# Side-chain substitutions in a nanobody directed at a RelE/StbE family toxin

The starting design was a 121-residue nanobody (VHH) modelled against an addiction module toxin of the RelE/StbE family from Methanococcus. It rested on the target's helices and strands mainly through CDR1 and CDR2.

Target sequence: MSDMKLAIRDKRVQKKLQKIFKKDKVHGDAIDSALDKILEYPNRGIPMTGELAGFRHLHVYDSFVILYFVDEVNNVIYIDNYGHHDEMYSWNDKMKKSKK

Starting design: QLQLVETGGGLVKPGGSLRLSCVVSGFTFSRYIMAWVRQAPGKELEWVSSIKVFLSLTYYEDSVKGRFTISTDNAKNTLYLQMSSLKPEDTAVYYCARSTGVDTVDGIDHWGQGTQVTVSS

Modelled complex:
């Protein structure tokens, strides 16, 4: 339990998720359920390696994943990407900007 | 423990503007759908606007589209309703609410005390 907040710091991720929640209720509900699990225990997700070291991911639905970062100093969980798990290695380039 | 506290209501002339605020505590504000609901004298509750907070995804009842704007300040756990071009038919008690749905009063599980908005000459 915590005062942890959810936030998005990448406008492209925000728009991607908005589209899912607007068009596909079942998919949106699955993402919400995963967010509840992350808020309950932020370290639940699998730690990332390589360029994404410091991030975690949690599976949603079948083979979708939430990529997220826990900022314990500011009590914020950033949702930094969402998509099919096959896309995770392409995320390295996009995530370099958010790490800086 | 859960609290929703509305402020910002008042008397305003037609065509005027008001901003309602709702400070929340006791739950993870950004996880939820927040809503404004209103009740005019002698009328049923009417859903006005909703926002899925962490996504800033907004929804509006048709009669307020273009005139009202729902927004949040996630750092301050505060929900806003900016009302402009106000009309006498906007007169109501406005409630801040936490909801499980985006366009209905049926999914509301927590309410504020309400703040009166009166639009009159």
């Amino acid at each position: 339990m915590s005062d942890m907040k959810l936030a998005i710091r990448d406008k492209r991720v925000q728009k991607k998720l908005q589209k899912i929640f607007k068009k596909d209720k079942v998919h949106g509900d699955a993402i919400d359920s995963a967010l509840d699990k992350i808020l309950e225990y932020p370290n639940r997700g699998i730690p990332m390696t390589g360029e994404l070291a410091g991030f975690r991911h949690l599976h949603v639905y079948d083979s979708f994943v939430i990529l997220y970062f826990v900022d314990e100093v500011n009590n914020v969980i950033y949702i930094d990407n969402y998509g099919h798990h096959d896309e995770m290695y392409s995320w390295n380039d996009k995530m370099k900007k958010s790490k800086k | 423990q859960l609290q929703l506290v509305e402020t910002g209501g008042g008397l305003v002339k037609p065509g005027g503007s008001l901003r309602l605020s709702c400070v929340v505590s006791g739950f993870t504000f950004s996880r939820y759908i927040m809503a404004w609901v209103r009740q005019a004298p002698g009328k049923e509750l009417e859903w006005v606007s909703s926002i899925k907070v962490f996504l800033s995804l907004t929804y509006y009842e048709d009669s307020v589209k273009g005139r009202f704007t729902i927004s949040t300040d996630n750092a301050k756990n505060t929900l806003y309703l900016q009302m402009s071009s106000l009309k006498p038919e906007d007169t109501a008690v406005y409630y801040c609410a936490r909801s499980t749905g985006v366009d209905t009063v049926d999914g509301i599980d927590h309410w504020g005390q309400g703040t009166q908005v009166t639009v009159s000459s």

Residues are numbered sequentially along each chain, not by an antibody scheme. In CDR1, T28 lay against target L39, S30 hydrogen-bonded to the backbone of target L6, and R31 formed salt bridges with target D32 and D36. In CDR2, K52 met target F21 and paired with D32, while F54 rested on target L6, I8 and L35. Binder L55 and L57 lay along the target helix bearing Q18, and framework residues N74 and N77 added hydrogen bonds at the target's K5–L6 strand.

All structures and outcomes were computed rather than measured, each effect coming from a comparison of predicted interfaces. Every trial modified the best design so far, termed the baseline.

## Trial 1. R31K and L57V

The R31K/L57V variant was predicted to bind far less strongly than the baseline. Binder R31 had touched target L6 and L39 besides making its salt bridges, and binder L57 had reached target Q18. Lysine keeps the charge without the broad guanidinium group, and valine is shorter than leucine. The variant could not be placed reliably, so the cause remained unresolved.

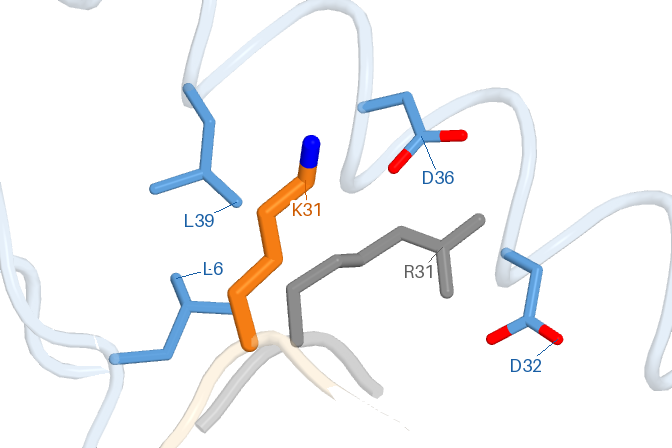
Close-up of R31K, with the old side chain in gray, the new one in orange, and target L6, D32, D36 and L39 in blue. These views use one predicted model apiece and draw its polar contacts as dashes; the description keeps to bonds found in a majority of the models.

## Trial 2. T28S and L57V

For the binder carrying T28S and L57V, modelled association was strongly disfavored relative to the baseline. Both substitutions trimmed side chains that had touched the target, at L39 and Q18 respectively, and no dependable pose emerged. The recurrence of L57V suggested that a short, β-branched residue suited this position poorly, although it was never tested alone.

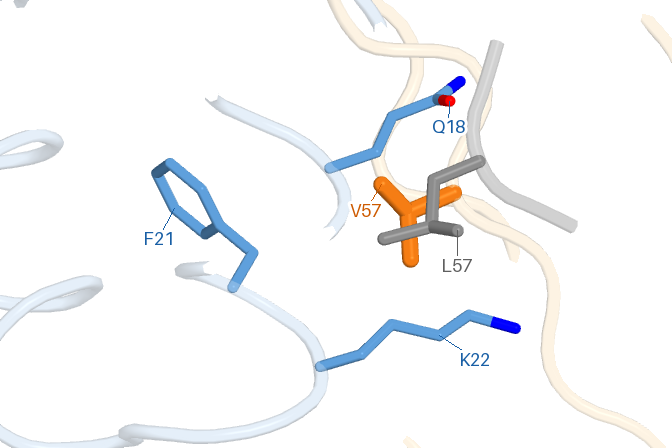
L57V beside target Q18, F21 and K22.

## Trial 3. S30Y and S99T

According to the prediction, the S30Y/S99T variant bound worse than the baseline. Binder Y30 kept the hydrogen bond to target L6, added one to the M4 backbone and leaned on K5. However, binder N74 lost its bond to target K5, and binder R31 its packing against D32. Since position 99 made no lasting contact, the bulky tyrosine may have unsettled its neighbours.

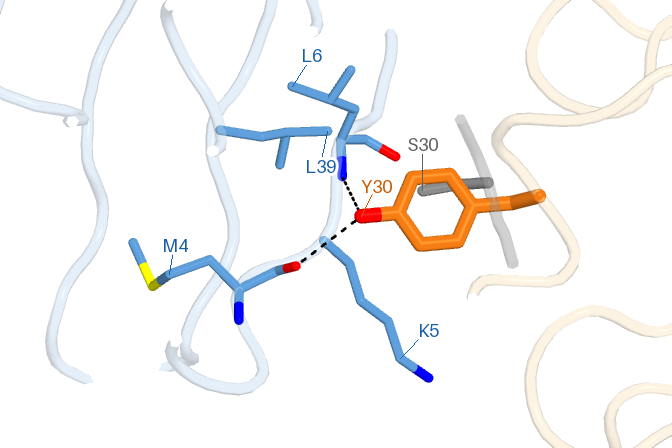
S30Y beside target M4, K5, L6 and L39.

## Trial 4. F54L and S56G

The F54L/S56G variant was expected to bind about as strongly as the baseline and was not retained. Leucine preserved contact with target L6 and I8 and exchanged L35 for A7, apparently an adequate hydrophobic fit in this setting. Binder position 56 only grazed target Q14 and Q18, whether serine or glycine.

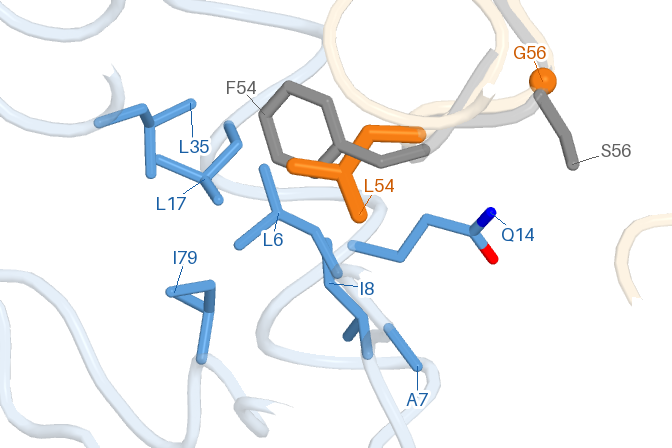
F54L and S56G among target residues including L6, A7, I8, Q14 and L35.

## Trial 5. T28L and L57F

With T28L and L57F, computed association was disfavored relative to the baseline. Binder F57 spread across target I8, Q14, L17, Q18 and F21, but the pose shifted. Binder position 28 lost target L39, and S30 left target L6. The broader CDR2 contact seemed to have come at the expense of CDR1.

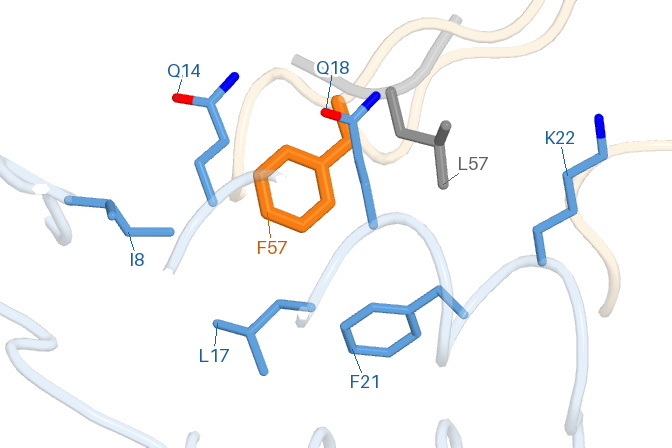
L57F with target I8, Q14, L17, Q18, F21 and K22.

## Trial 6. T28P and R31N

The prediction had the T28P/R31N variant binding better than the baseline, and both substitutions were carried forward. Binder N31 gave up the salt bridges to target D32 and D36, kept contact with L6 and L39, and hydrogen-bonded to the backbone of M4 and L6. Binder P28 only brushed target D3, M4 and K5. Elsewhere, binder T58 gained a backbone hydrogen bond to target K22, while S30 lost its packing on target L6 and N74 its bond to target K5.

A short amide bonded to the main chain may have been worth more than flexible, exposed ion pairs, though stiffening of the loop by proline could also have contributed.

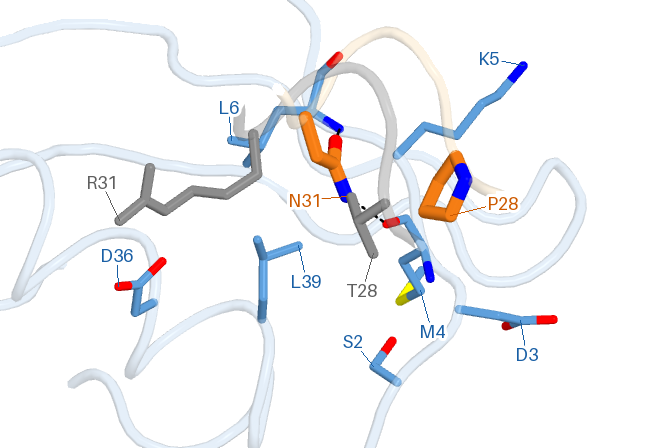
R31N and T28P with target residues including M4, K5, L6, D36 and L39.

## Trial 7. K52R and S56N

The K52R/S56N variant was predicted to bind about as strongly as the new baseline, which stayed in place. Arginine reproduced lysine's contact with target F21 and its salt bridge to D32, as suits another long cationic side chain. Binder position 56 now bonded to target Q18 through the backbone, which plausibly explained its tolerance of asparagine.

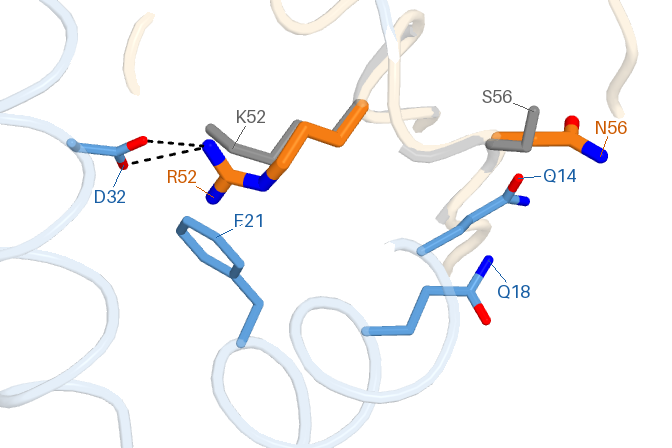
K52R and S56N with target Q14, Q18, F21 and D32.

## Trial 8. T104S and I108V

For the binder carrying T104S and I108V, modelled association was on par with the baseline, and neither substitution was kept. Neither CDR3 position engaged the target consistently before or after, so these small truncations had little to alter at the interface.

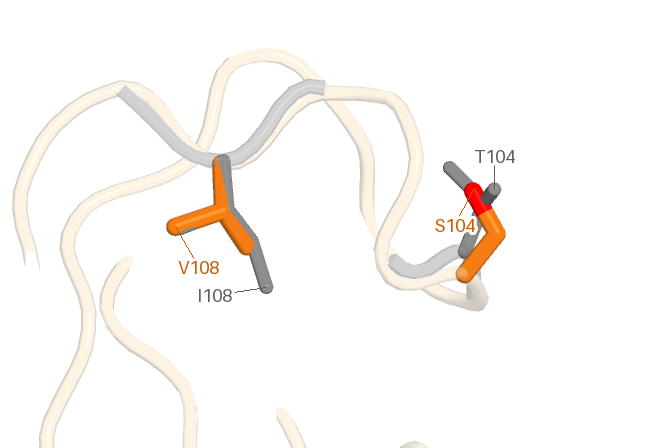
T104S and I108V, with no target residue near enough to be drawn.

## Trial 9. F54I and L55M

According to the prediction, the F54I/L55M variant bound far worse than the baseline. Binder I54 exchanged target L35 for A7, M55 traded packing on target I8 for Q18, and T58 lost its bond to target K22. Leucine at 54 had made the same exchange harmlessly, so the contacts did not readily explain so large a loss. Isoleucine's β-branch or methionine's flexibility might have mattered.

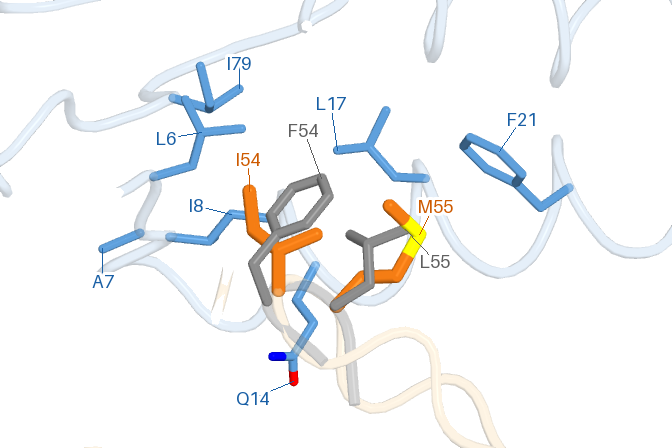
L55M and F54I with target residues including L6, A7, I8, L17 and F21.

## Trial 10. L55H and S56T

The L55H/S56T variant was expected to bind much less strongly than the baseline. Binder T56 preserved the backbone bond to target Q18. H55, however, left target I8, L17 and Q18 and hydrogen-bonded to D32, while binder K52 lost both its salt bridge to that aspartate and its contact with target F21. The polar ring appeared to abandon a hydrophobic site and compete with the lysine.

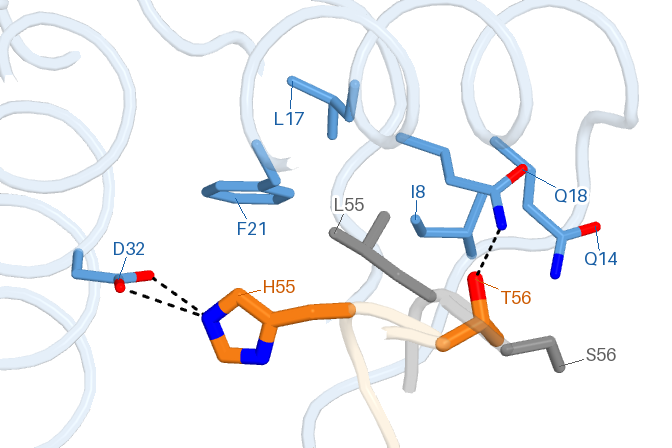
L55H and S56T with target I8, Q14, L17, Q18, F21 and D32.

## Trial 11. S30Y and S56N

With S30Y and S56N, computed association was heavily disfavored relative to the baseline. Binder Y30 rested on target K5 without serine's hydrogen bond to L6, whereas N56 maintained the bond to target Q18. Because S56N had been tolerated in trial 7, suspicion again fell on the size of tyrosine beside the target strand.

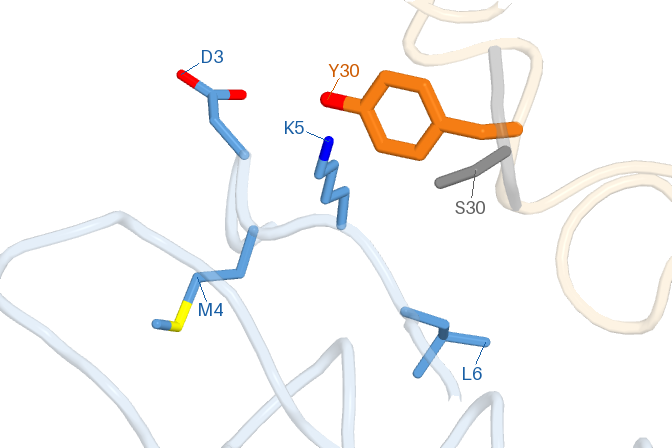
S30Y beside target D3, M4, K5 and L6.

## Trial 12. S30P and F54Y

In the prediction, the S30P/F54Y variant bound better than the baseline, which it replaced. Binder Y54 kept the ring's contacts with target L6, I8 and L35, reached I79 and hydrogen-bonded to D32. Binder L55 also gained packing against target Q14 and Q18. Tyrosine seemed well matched to a hydrophobic patch with an acidic rim.

Binder P30, like Y30 in trial 11, touched target K5 and made no bond to L6, suggesting that this bond was dispensable and that compactness mattered more. The contributions of the two substitutions were not separated.

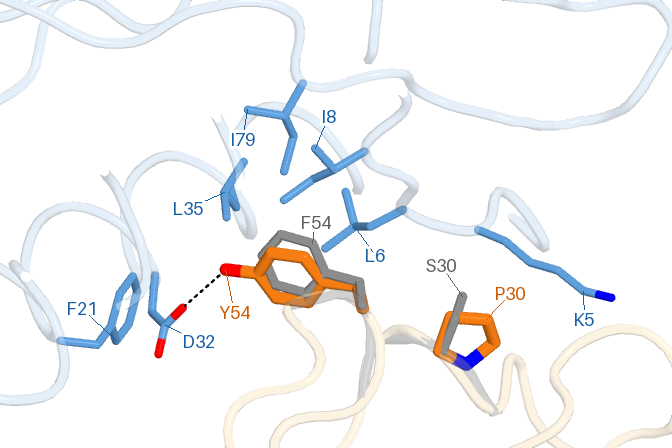
F54Y and S30P with target residues including K5, L6, I8, D32, L35 and I79.

## Trial 13. Y54L and S56N

The Y54L/S56N variant was predicted to bind far less strongly than the updated baseline, and its placement was uncertain. Leucine offered neither an aromatic ring nor a hydroxyl for target D32. Although it had replaced phenylalanine acceptably in trial 4, it was apparently no substitute for tyrosine here, assuming that S56N remained harmless.

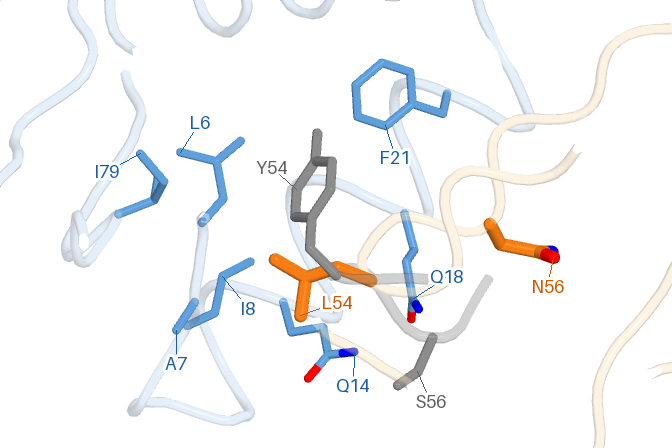
Y54L and S56N with target residues including L6, I8, Q18 and I79.

## Trial 14. P28F and K52R

For the binder carrying P28F and K52R, modelled association was strongly disfavored relative to the baseline. No trustworthy pose was obtained. K52R had earlier preserved the contacts with target F21 and D32, making P28F the likelier cause. As binder P28 scarcely met the target, added bulk or altered loop shape was a more plausible reason than lost contact.

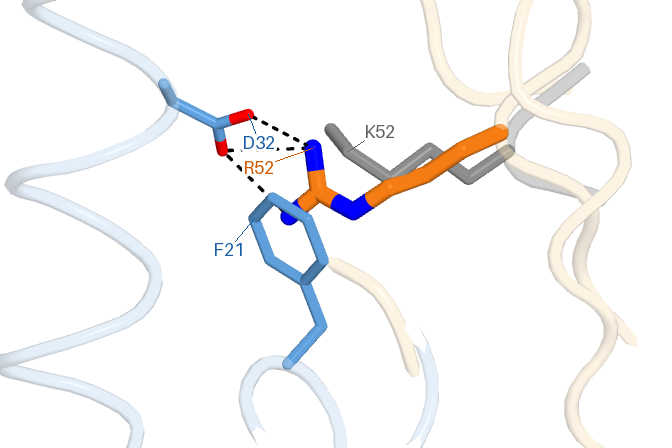
K52R beside target F21 and D32.

## Trial 15. P28M and K52Y

According to the prediction, the P28M/K52Y variant bound far worse than the baseline. Binder Y52 still lay against target F21 but, being uncharged, could not form the salt bridge to D32. The pose moved, binder M28 only skimmed target K5, and N31 lost its packing on target L6. Removal of the charge, the proline or both could have been responsible.

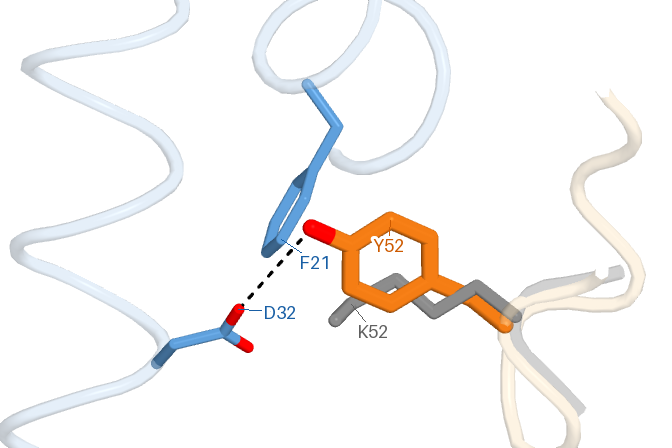
K52Y beside target F21 and D32.

## Trial 16. N31R and I108V

The N31R/I108V variant was expected to bind much less strongly than the baseline. Arginine recovered the salt bridges to target D32 and D36 but forfeited the bonds to the M4 and L6 backbone. In the shifted pose, binder P30 left target K5, while Y54 lost target I8 and bonded to D36 instead of D32. I108V made no lasting contact and had been tolerated in trial 8, which pointed to the importance of binder N31.

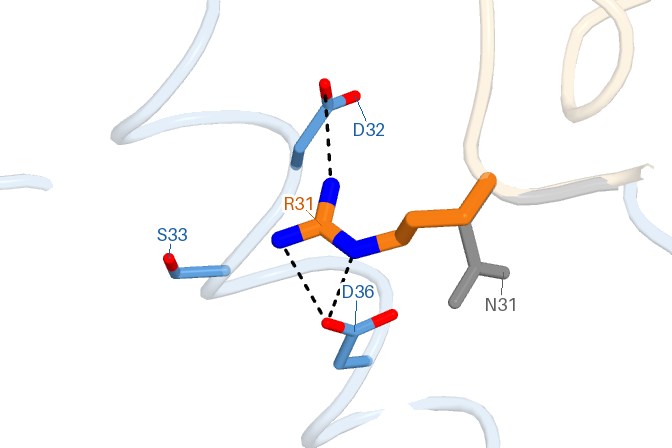
N31R with target D32, S33 and D36, the old binder overlaid on the new pose.

## Trial 17. Y54I and L57Q

With Y54I and L57Q, computed association was greatly disfavored relative to the baseline. Isoleucine removed the ring and the hydroxyl that had engaged target D32. Glutamine introduced a polar amide where binder L57 had lain against target Q18, F21 and K22. Either might have been costly, but no reliable pose was available to distinguish them.

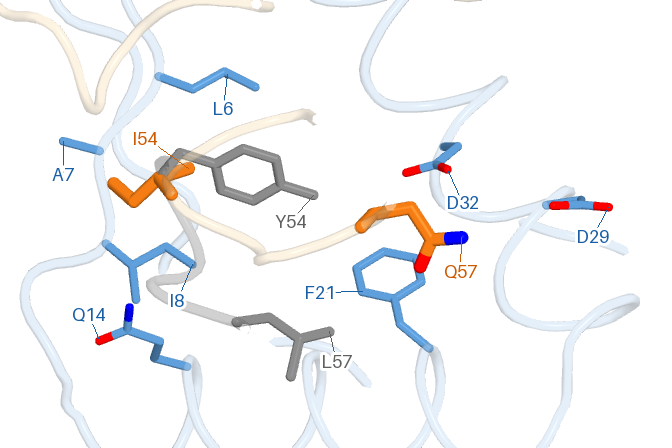
Y54I and L57Q with target residues including L6, I8, Q14, F21 and D32.

## Trial 18. Y54K and L57N

The prediction had the Y54K/L57N variant binding far worse than the baseline, again without a settled pose. Lysine could in principle pair with target D32, but it brought a charge to a position surrounded by target L6, I8, L35 and I79. Asparagine at 57 probably compounded the loss of nonpolar surface.

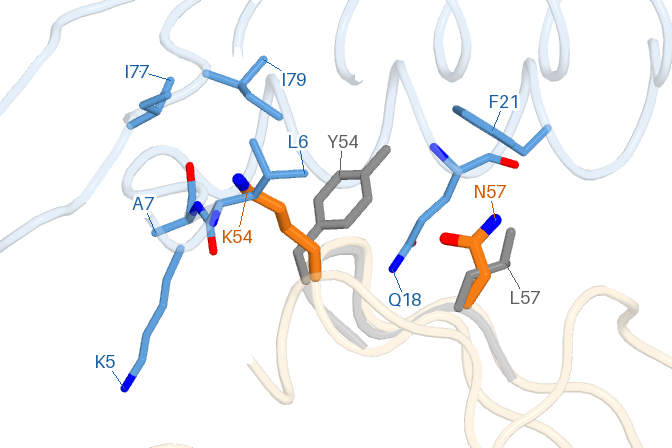
Y54K and L57N overlaid on the earlier design's pose, with target residues including L6, Q18, F21 and I79.

## The final design and what the predictions favored

The best design overall came from trial 12 and carried T28P, S30P, R31N and F54Y. It was predicted to bind far better than the starting design, with a confidently modelled interface.

Final design: QLQLVETGGGLVKPGGSLRLSCVVSGFPFPNYIMAWVRQAPGKELEWVSSIKVYLSLTYYEDSVKGRFTISTDNAKNTLYLQMSSLKPEDTAVYYCARSTGVDTVDGIDHWGQGTQVTVSS

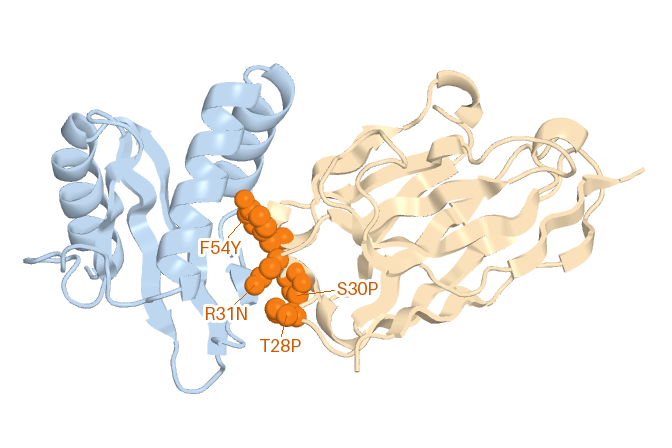
The final complex, with the target in pale blue, the binder in pale orange, and side chains differing from the start as orange spheres.

Along the target's M4–L6 segment, the predictions favored compact CDR1 residues: asparagine at binder position 31 to bond with the backbone, accompanied by prolines at 28 and 30. In CDR2 they favored a long cation at 52 for target F21 and D32, and tyrosine at 54 to cover the hydrophobic patch while reaching D32. Leucines at 55 and 57 suited the target helix spanning Q14 to K22. Binder position 56 was more permissive, and conservative changes at 104 and 108 offered nothing.

Because substitutions came in pairs, these individual preferences remained inferences. With that limit, the predictions argued against bulky residues at 28 and 30, a return to arginine at 31, loss of the charge at 52, replacement of tyrosine at 54 with a nonaromatic residue, and polar or differently shaped substitutes for the leucines at 55 and 57.